The binder, a nanobody, covered a mixed surface on a cupin domain-containing protein from Spirochaetaceae: strands bearing valines and charged side chains, adjoining loops with an exposed leucine, and a glutamate-rich helical region. Structures and outcomes were computed rather than measured, so every effect on binding is a prediction.

Target sequence: MVRLEEIIKRYSLVPLEKEGGYFSFLSAFGNDAGCIFYLITKNSFSSLHALENDEIWFFLEGGNAEQVIYENGERSVRVLGKDSRFSLVRKNCFQATRLLDGDYALFSTVMSPRYKDSDYITPSSLFLLSHPEAEELL

Starting binder sequence: QVQLVESGGGLVRTGGSLRLSCAASGSFVNILSTKWYRQAPGLQREWIATIFKDGRTRYASSVEGRFTGSRENEETVYLYLNNLEPEDTAVYYCEVLTARDSEVYWGQGTQVTVSS

In silico complex, binder last:
Amino acid sequence: MVRLEEIIKRYSLVPLEKEGGYFSFLSAFGNDAGCIFYLITKNSFSSLHALENDEIWFFLEGGNAEQVIYENGERSVRVLGKDSRFSLVRKNCFQATRLLDGDYALFSTVMSPRYKDSDYITPSSLFLLSHPEAEELL
Amino acid sequence: QVQLVESGGGLVRTGGSLRLSCAASGSFVNILSTKWYRQAPGLQREWIATIFKDGRTRYASSVEGRFTGSRENEETVYLYLNNLEPEDTAVYYCEVLTARDSEVYWGQGTQVTVSS
Repeated sequence: MVRLEEIIKRYSLVPLEKEGGYFSFLSAFGNDAGCIFYLITKNSFSSLHALENDEIWFFLEGGNAEQVIYENGERSVRVLGKDSRFSLVRKNCFQATRLLDGDYALFSTVMSPRYKDSDYITPSSLFLLSHPEAEELL
Repeated sequence: QVQLVESGGGLVRTGGSLRLSCAASGSFVNILSTKWYRQAPGLQREWIATIFKDGRTRYASSVEGRFTGSRENEETVYLYLNNLEPEDTAVYYCEVLTARDSEVYWGQGTQVTVSS
């Protein structure tokens, strides 16, 4: 599919190593906020992780995506797509986002403060024992 | 409205096979994914397989190579259980995610019992 390759080139997207997917930094703003383009594909997605700051997701284009969120020990699911474009994921809540149909889904995400590598939290062995169904999201 | 019915469970001997069915009904159904879970008495529910709308599949390590999922059509997904062992004994559930916001549907489950 030439179209996916064209989107990656058009927005200067590069692979995001730990999480998966592709990203491009768009801008800093305010005191310490920032936003990015973020793209998932059939084979590369936002693997299960948490962040030390809140993250806003805006769906821009592409296929539908499943977003799984663990908040206060409870799993919930959101569909992001043309009919539901917004999601707020609270800090320290484990999340994963993956493509349900189509060839890609493009988002913009916003954080304040903007992302630093020290903000990235991988699930512990204890978390995974408490949520064995989360294996799918790794 | 979507209604889910799991079927195909039963009693089989070790090494046997079963085909489970997850059937969604309604004049309109836009299913984005179907997931299979199982739960044995006293244990936590375990994810075992995902079948996406586009036909992609994923499996838990505990069943990969033995279980195969496939989408028959927009309303029906099968899960083929092969080389069954007593530890596969559980109630098997399907979970369907539709295109409407955050709508997840569950069936009532189908019992699989594997004897020695």

Numbering is sequential along each chain, not by an antibody scheme. Target residues are labeled as such, and all others belong to the binder. Each mutant was made from the working design, the best one so far.

In the first mutant, T50S/R56K, both replacements fell in CDR2. T50 had hydrogen-bonded to target E136, and R56 to the backbone of target K42 and L99. The pair probably impaired binding greatly, according to the models. No reliable pose emerged, possibly because lysine offers fewer hydrogen-bonding geometries than arginine.

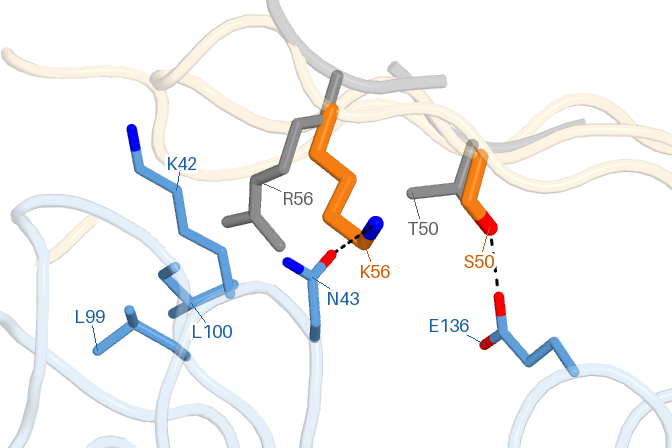
T50S/R56K near target K42, L99 and E136, with old side chains gray, new ones orange and target residues blue. Dashes in these pictures mark polar contacts in a single prediction; the description keeps to bonds found in a majority of the models.

T50W/R56K/V104I changed the same two residues and CDR3 V104, which had grazed target V77. Incorporating these replacements was predicted to reduce affinity sharply. The binder could not be placed with confidence. Tryptophan may have crowded target E136, although the shared R56K could explain both results.

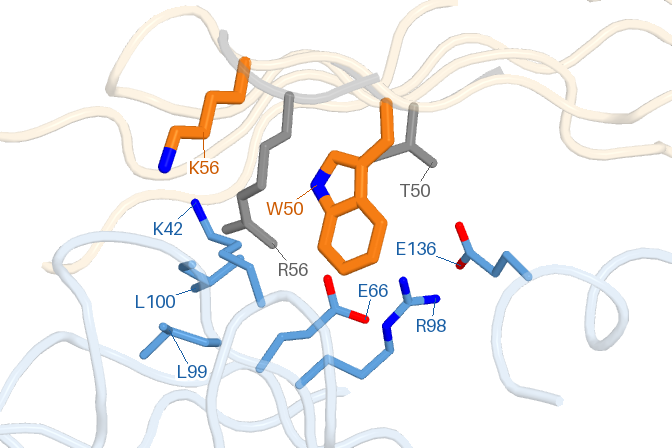
T50W/R56K near target K42, R98 and E136.

S33N/K35R altered CDR1, where S33 had brushed target L100 and K35 had formed salt bridges with target E66 and E136. With both in place, the binder was predicted to fall far below the working design. Its pose was uncertain. Arginine kept the charge, but its broader tip may have fitted poorly between the glutamates.

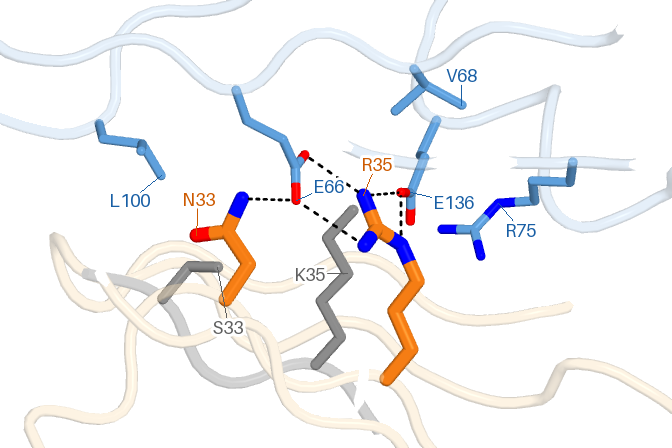
S33N/K35R near target E66, L100 and E136.

S33F/D101Y/S102W put aromatic rings at S33 and in CDR3, where D101 had lacked steady contacts and S102 had rested against target R78. The set probably caused a large loss of modeled binding. No dependable pose was available to show whether the added bulk was responsible.

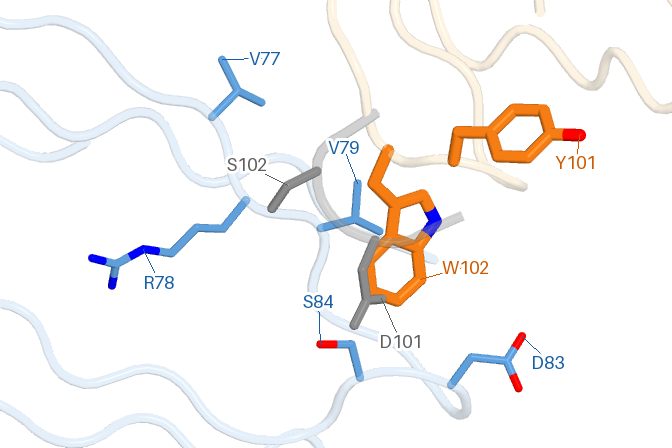
D101Y/S102W near target R78, V79 and D83.

F52N/R56W/A99N replaced CDR2 F52, which had lain against target R98 and L100, the backbone-binding R56, and CDR3 A99, which had skimmed target V79. Incorporating them was predicted to boost affinity, and this mutant became the working design. N52 hydrogen-bonded to target R98 and the backbone of target L100, W56 leaned on target K42, and N99 only grazed target D83. Elsewhere, S33 gained a hydrogen bond to target R98, and framework Y37 and Q44 added contacts with the helical region. The new polar bonds and tryptophan packing plausibly outweighed the lost arginine bonds, though no replacement was isolated.

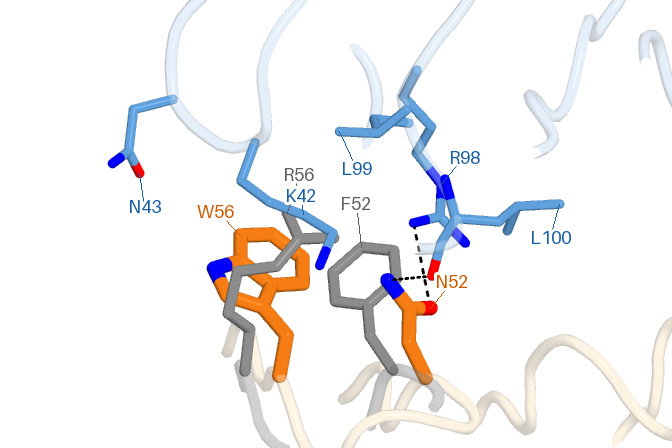
F52N/R56W near target K42, R98 and L100.

T50R/N52H/D54K changed the hydrogen-bonding T50 and N52 along with CDR2 D54, which had formed a salt bridge with target K42. With these in place, the modeled binder badly underperformed the working design. It had no well-defined pose, perhaps because the added positive charges repelled target K42 and R98.

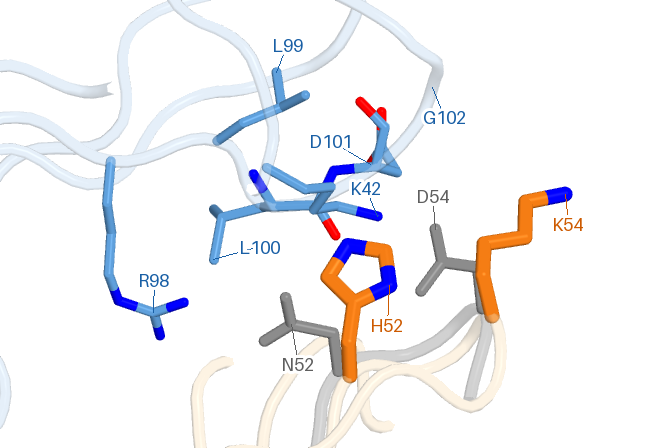
N52H/D54K overlaid on the earlier pose, near target K42 and R98.

D54G/L97E removed that same aspartate and replaced CDR3 L97, which had nestled against target E66, V77, V79 and L100. The pair probably weakened computed binding severely. No trustworthy pose resulted, but a carboxylate would likely be costly among hydrophobic side chains and beside target E66.

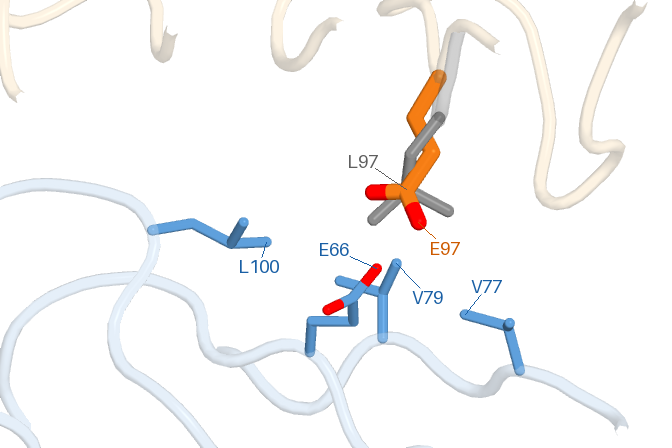
L97E overlaid on the earlier pose, near target E66, V77, V79 and L100.

S33L/E95N exchanged the partners of two arginines: S33 had hydrogen-bonded to target R98, and CDR3 E95 had formed a salt bridge with target R75. Incorporating both was expected to cut affinity steeply. The pose was unresolved, possibly because neither new side chain could reproduce its predecessor's interaction.

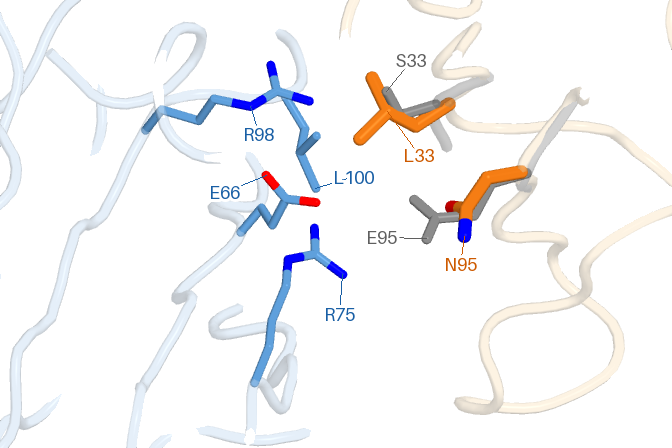
S33L/E95N overlaid on the earlier pose, near target R75 and R98.

N52V/D54F/L97V replaced the residues that had engaged target R98, K42 and the hydrophobic patch, respectively. With these in place, the binder trailed the working design by a wide predicted margin. V52 touched target L100 without hydrogen bonds, F54 lay against target K42, L99 and L100, and V97 scarcely reached the patch. The new packing apparently could not repay the lost polar bonds and leucine contacts.

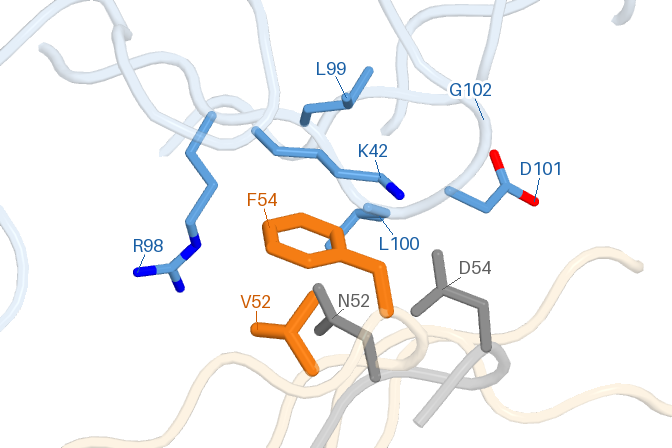
N52V/D54F near target K42, R98 and L100.

L32S/S33T/S102D changed CDR1 L32, which had covered target V79 and L100, together with S33, the partner of target R98, and S102, which had touched target R78 and bonded to the backbone of target V79. The set probably impaired predicted binding greatly. No convincing pose was found, and the loss of hydrophobic cover was one possible cause.

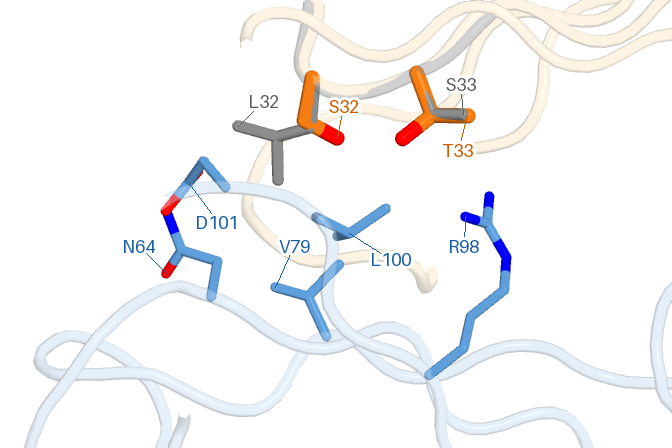
L32S/S33T overlaid on the earlier pose, near target V79, R98 and L100.

N52Y/D54E replaced the asparagine bonded to target R98 and L100 and the aspartate paired with target K42. Incorporating both was predicted to raise affinity, and this mutant became the working design. Y52 rested on target L100, while E54 contacted target D101 and hydrogen-bonded to the backbone of target G102. W56 gained packing against target L99, as did R58 against target R98. Several hydrogen bonds, including those of S33 and T50, were lost along with the salt bridge, so broader packing and glutamate's longer reach may together have compensated.

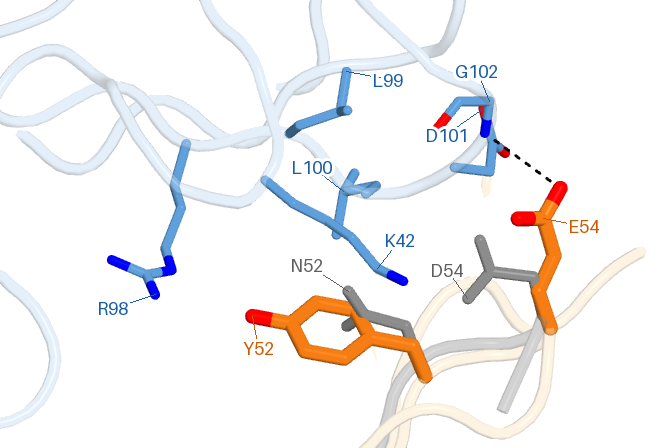
N52Y/D54E near target L100, D101 and G102.

K35R/Y52W/S102I enlarged the lysine between target E66 and E136, the tyrosine on target L100 and the serine beside target R78. With these in place, the binder was computed to perform far worse than the working design. Its placement was unreliable, and crowding at any of the sites could have contributed.

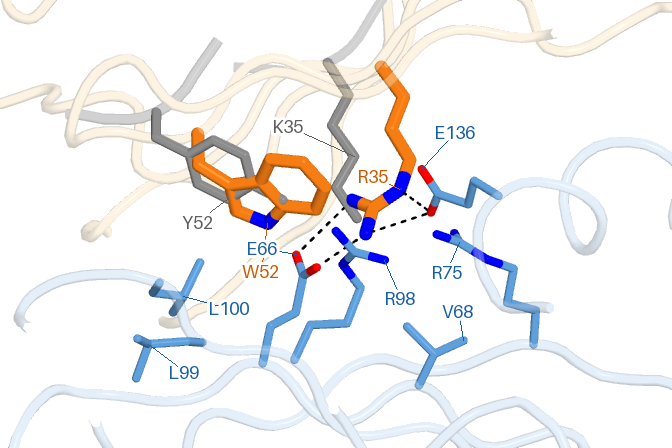
K35R/Y52W near target E66, L100 and E136.

I31V/E54D/W56R shortened CDR1 I31, which had no steady contact, and reverted E54, bonded to target G102, and W56, spread over target K42, L99 and L100. The set probably impaired modeled binding. V31 stayed out of steady contact, D54 barely reached the target loop, and R56 touched target K42 and bonded to the backbone of target L99. Shorter reach and reduced packing were the likely costs.

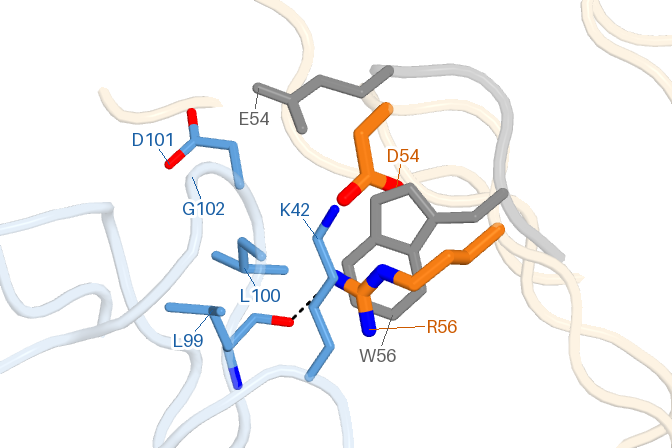
E54D/W56R near target K42, L99 and G102.

E54T/L97K replaced the glutamate at target D101 and G102 and the leucine on the hydrophobic patch. Incorporating them was predicted to lower affinity drastically. No pose was well supported. Lysine might have paired with target E66, but the nonpolar surroundings probably disfavored either charge.

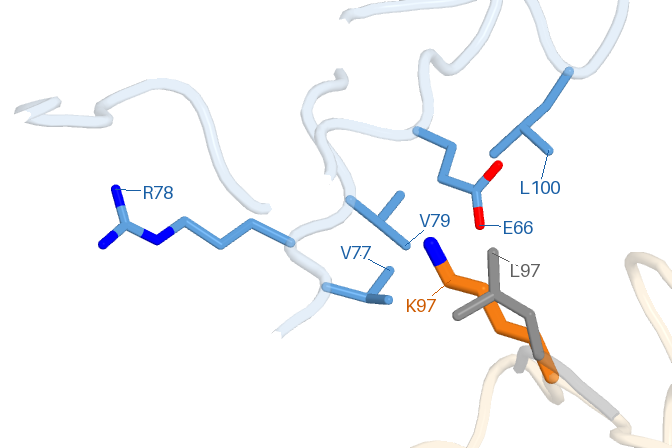
L97K overlaid on the earlier pose, near target E66, V77 and V79.

K35R/R58P/L97F changed the bridging K35, the patch-covering L97 and CDR2 R58, which had lain against target R98 and held target E136 through a salt bridge and a backbone hydrogen bond. With these in place, the binder fell far short of the working design in the predictions. Its pose was indeterminate. Proline could not supply arginine's bonds, and K35R again accompanied a large loss, though always alongside other replacements.

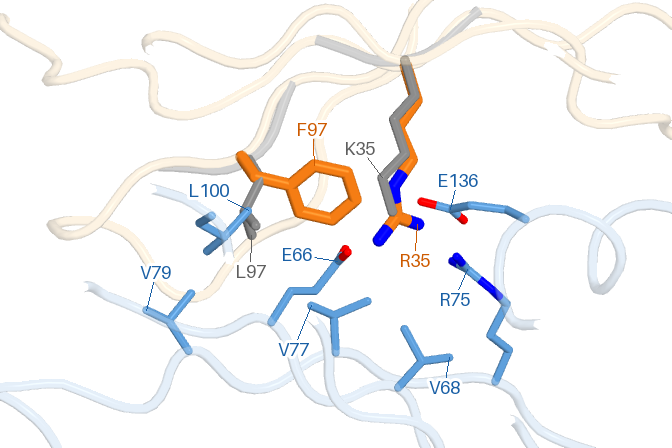
K35R/L97F overlaid on the earlier pose, near target E66, V77 and E136.

L32Q/E54F replaced the leucine on target V79 and L100 and the glutamate bonded to target G102. The pair probably damaged computed binding severely. No clear pose emerged, but glutamine would offer less hydrophobic surface and phenylalanine could not keep the hydrogen bond.

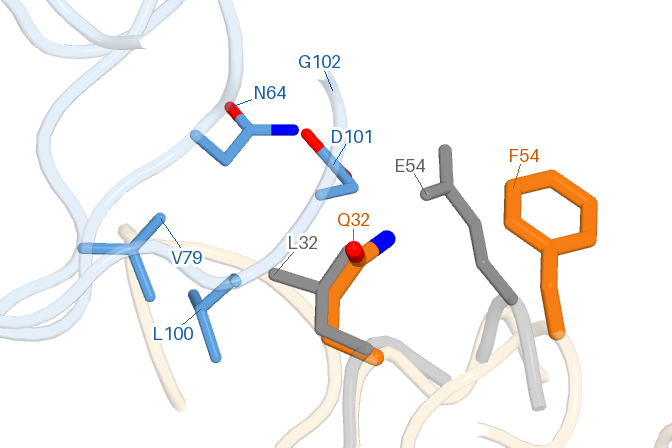
L32Q/E54F overlaid on the earlier pose, near target V79, L100 and G102.

E54D/W56R again reverted the residues contacting target G102 and target K42, L99 and L100, this time leaving I31 intact. Incorporating the pair was predicted to reduce affinity. D54 again made only marginal contact, and R56 bonded to the backbone of target L99 but covered less than tryptophan. The similar result suggested that I31V had mattered little.

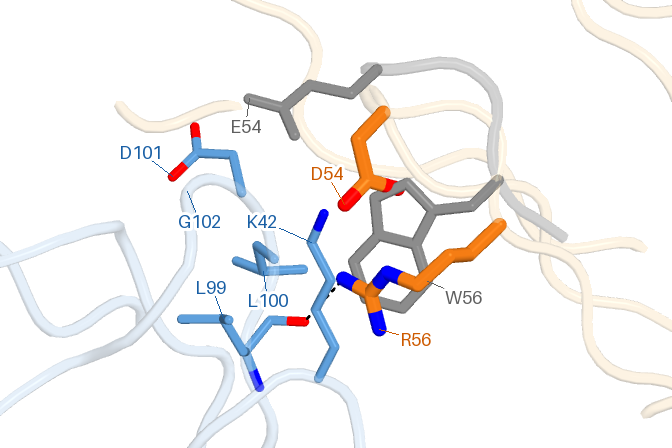
E54D/W56R near target K42, L99 and D101.

W56Y/S102Y put tyrosines in place of the tryptophan on target K42, L99 and L100 and the serine at target R78 and V79. With both in place, the binder was predicted to underperform the working design greatly. Y56 retained only target K42. Y102 touched target V79 and hydrogen-bonded to target D83, but lost the serine's backbone bond and its contact with target R78, while L97 parted from target E66. Losses at either site could have been responsible.

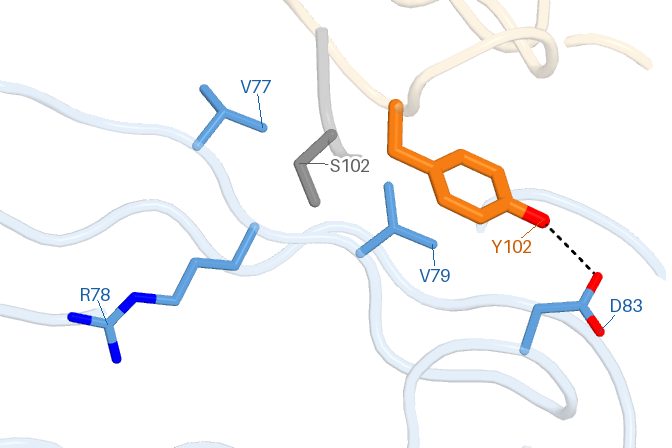
S102Y near target R78, V79 and D83.

The best design overall carried F52Y/D54E/R56W/A99N relative to the start. It was predicted to bind far better than the starting binder, and its interface was modeled with confidence.

Final binder sequence: QVQLVESGGGLVRTGGSLRLSCAASGSFVNILSTKWYRQAPGLQREWIATIYKEGWTRYASSVEGRFTGSRENEETVYLYLNNLEPEDTAVYYCEVLTNRDSEVYWGQGTQVTVSS

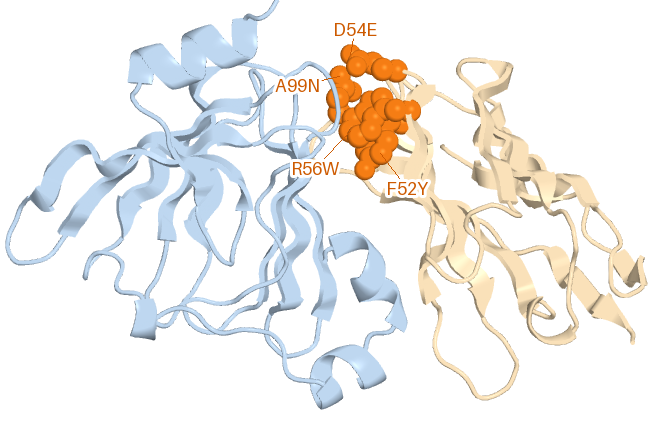
The final complex, with the target pale blue, the binder pale orange and side chains that differ from the start as orange spheres.

The predictions favored leucines at binder positions 32 and 97 over the hydrophobic patch around target V79 and L100, bordered by complementary charges: K35 for target E66 and E136, R58 for target E136, and E95 for target R75. In CDR2, they favored tyrosine at 52 combined with a long acidic side chain at 54 and a broad tryptophan at 56. A small serine at 102 suited the target strand, while framework Y37, Q44, W47 and S61, which were never varied, held the helical region. The predictions disfavored mutants carrying polar residues at 32, charge or altered size at 97, arginine at 35, non-acidic residues at 54, or bulk at 33 and 102. Because every mutant combined replacements, these preferences for individual positions remained inferences.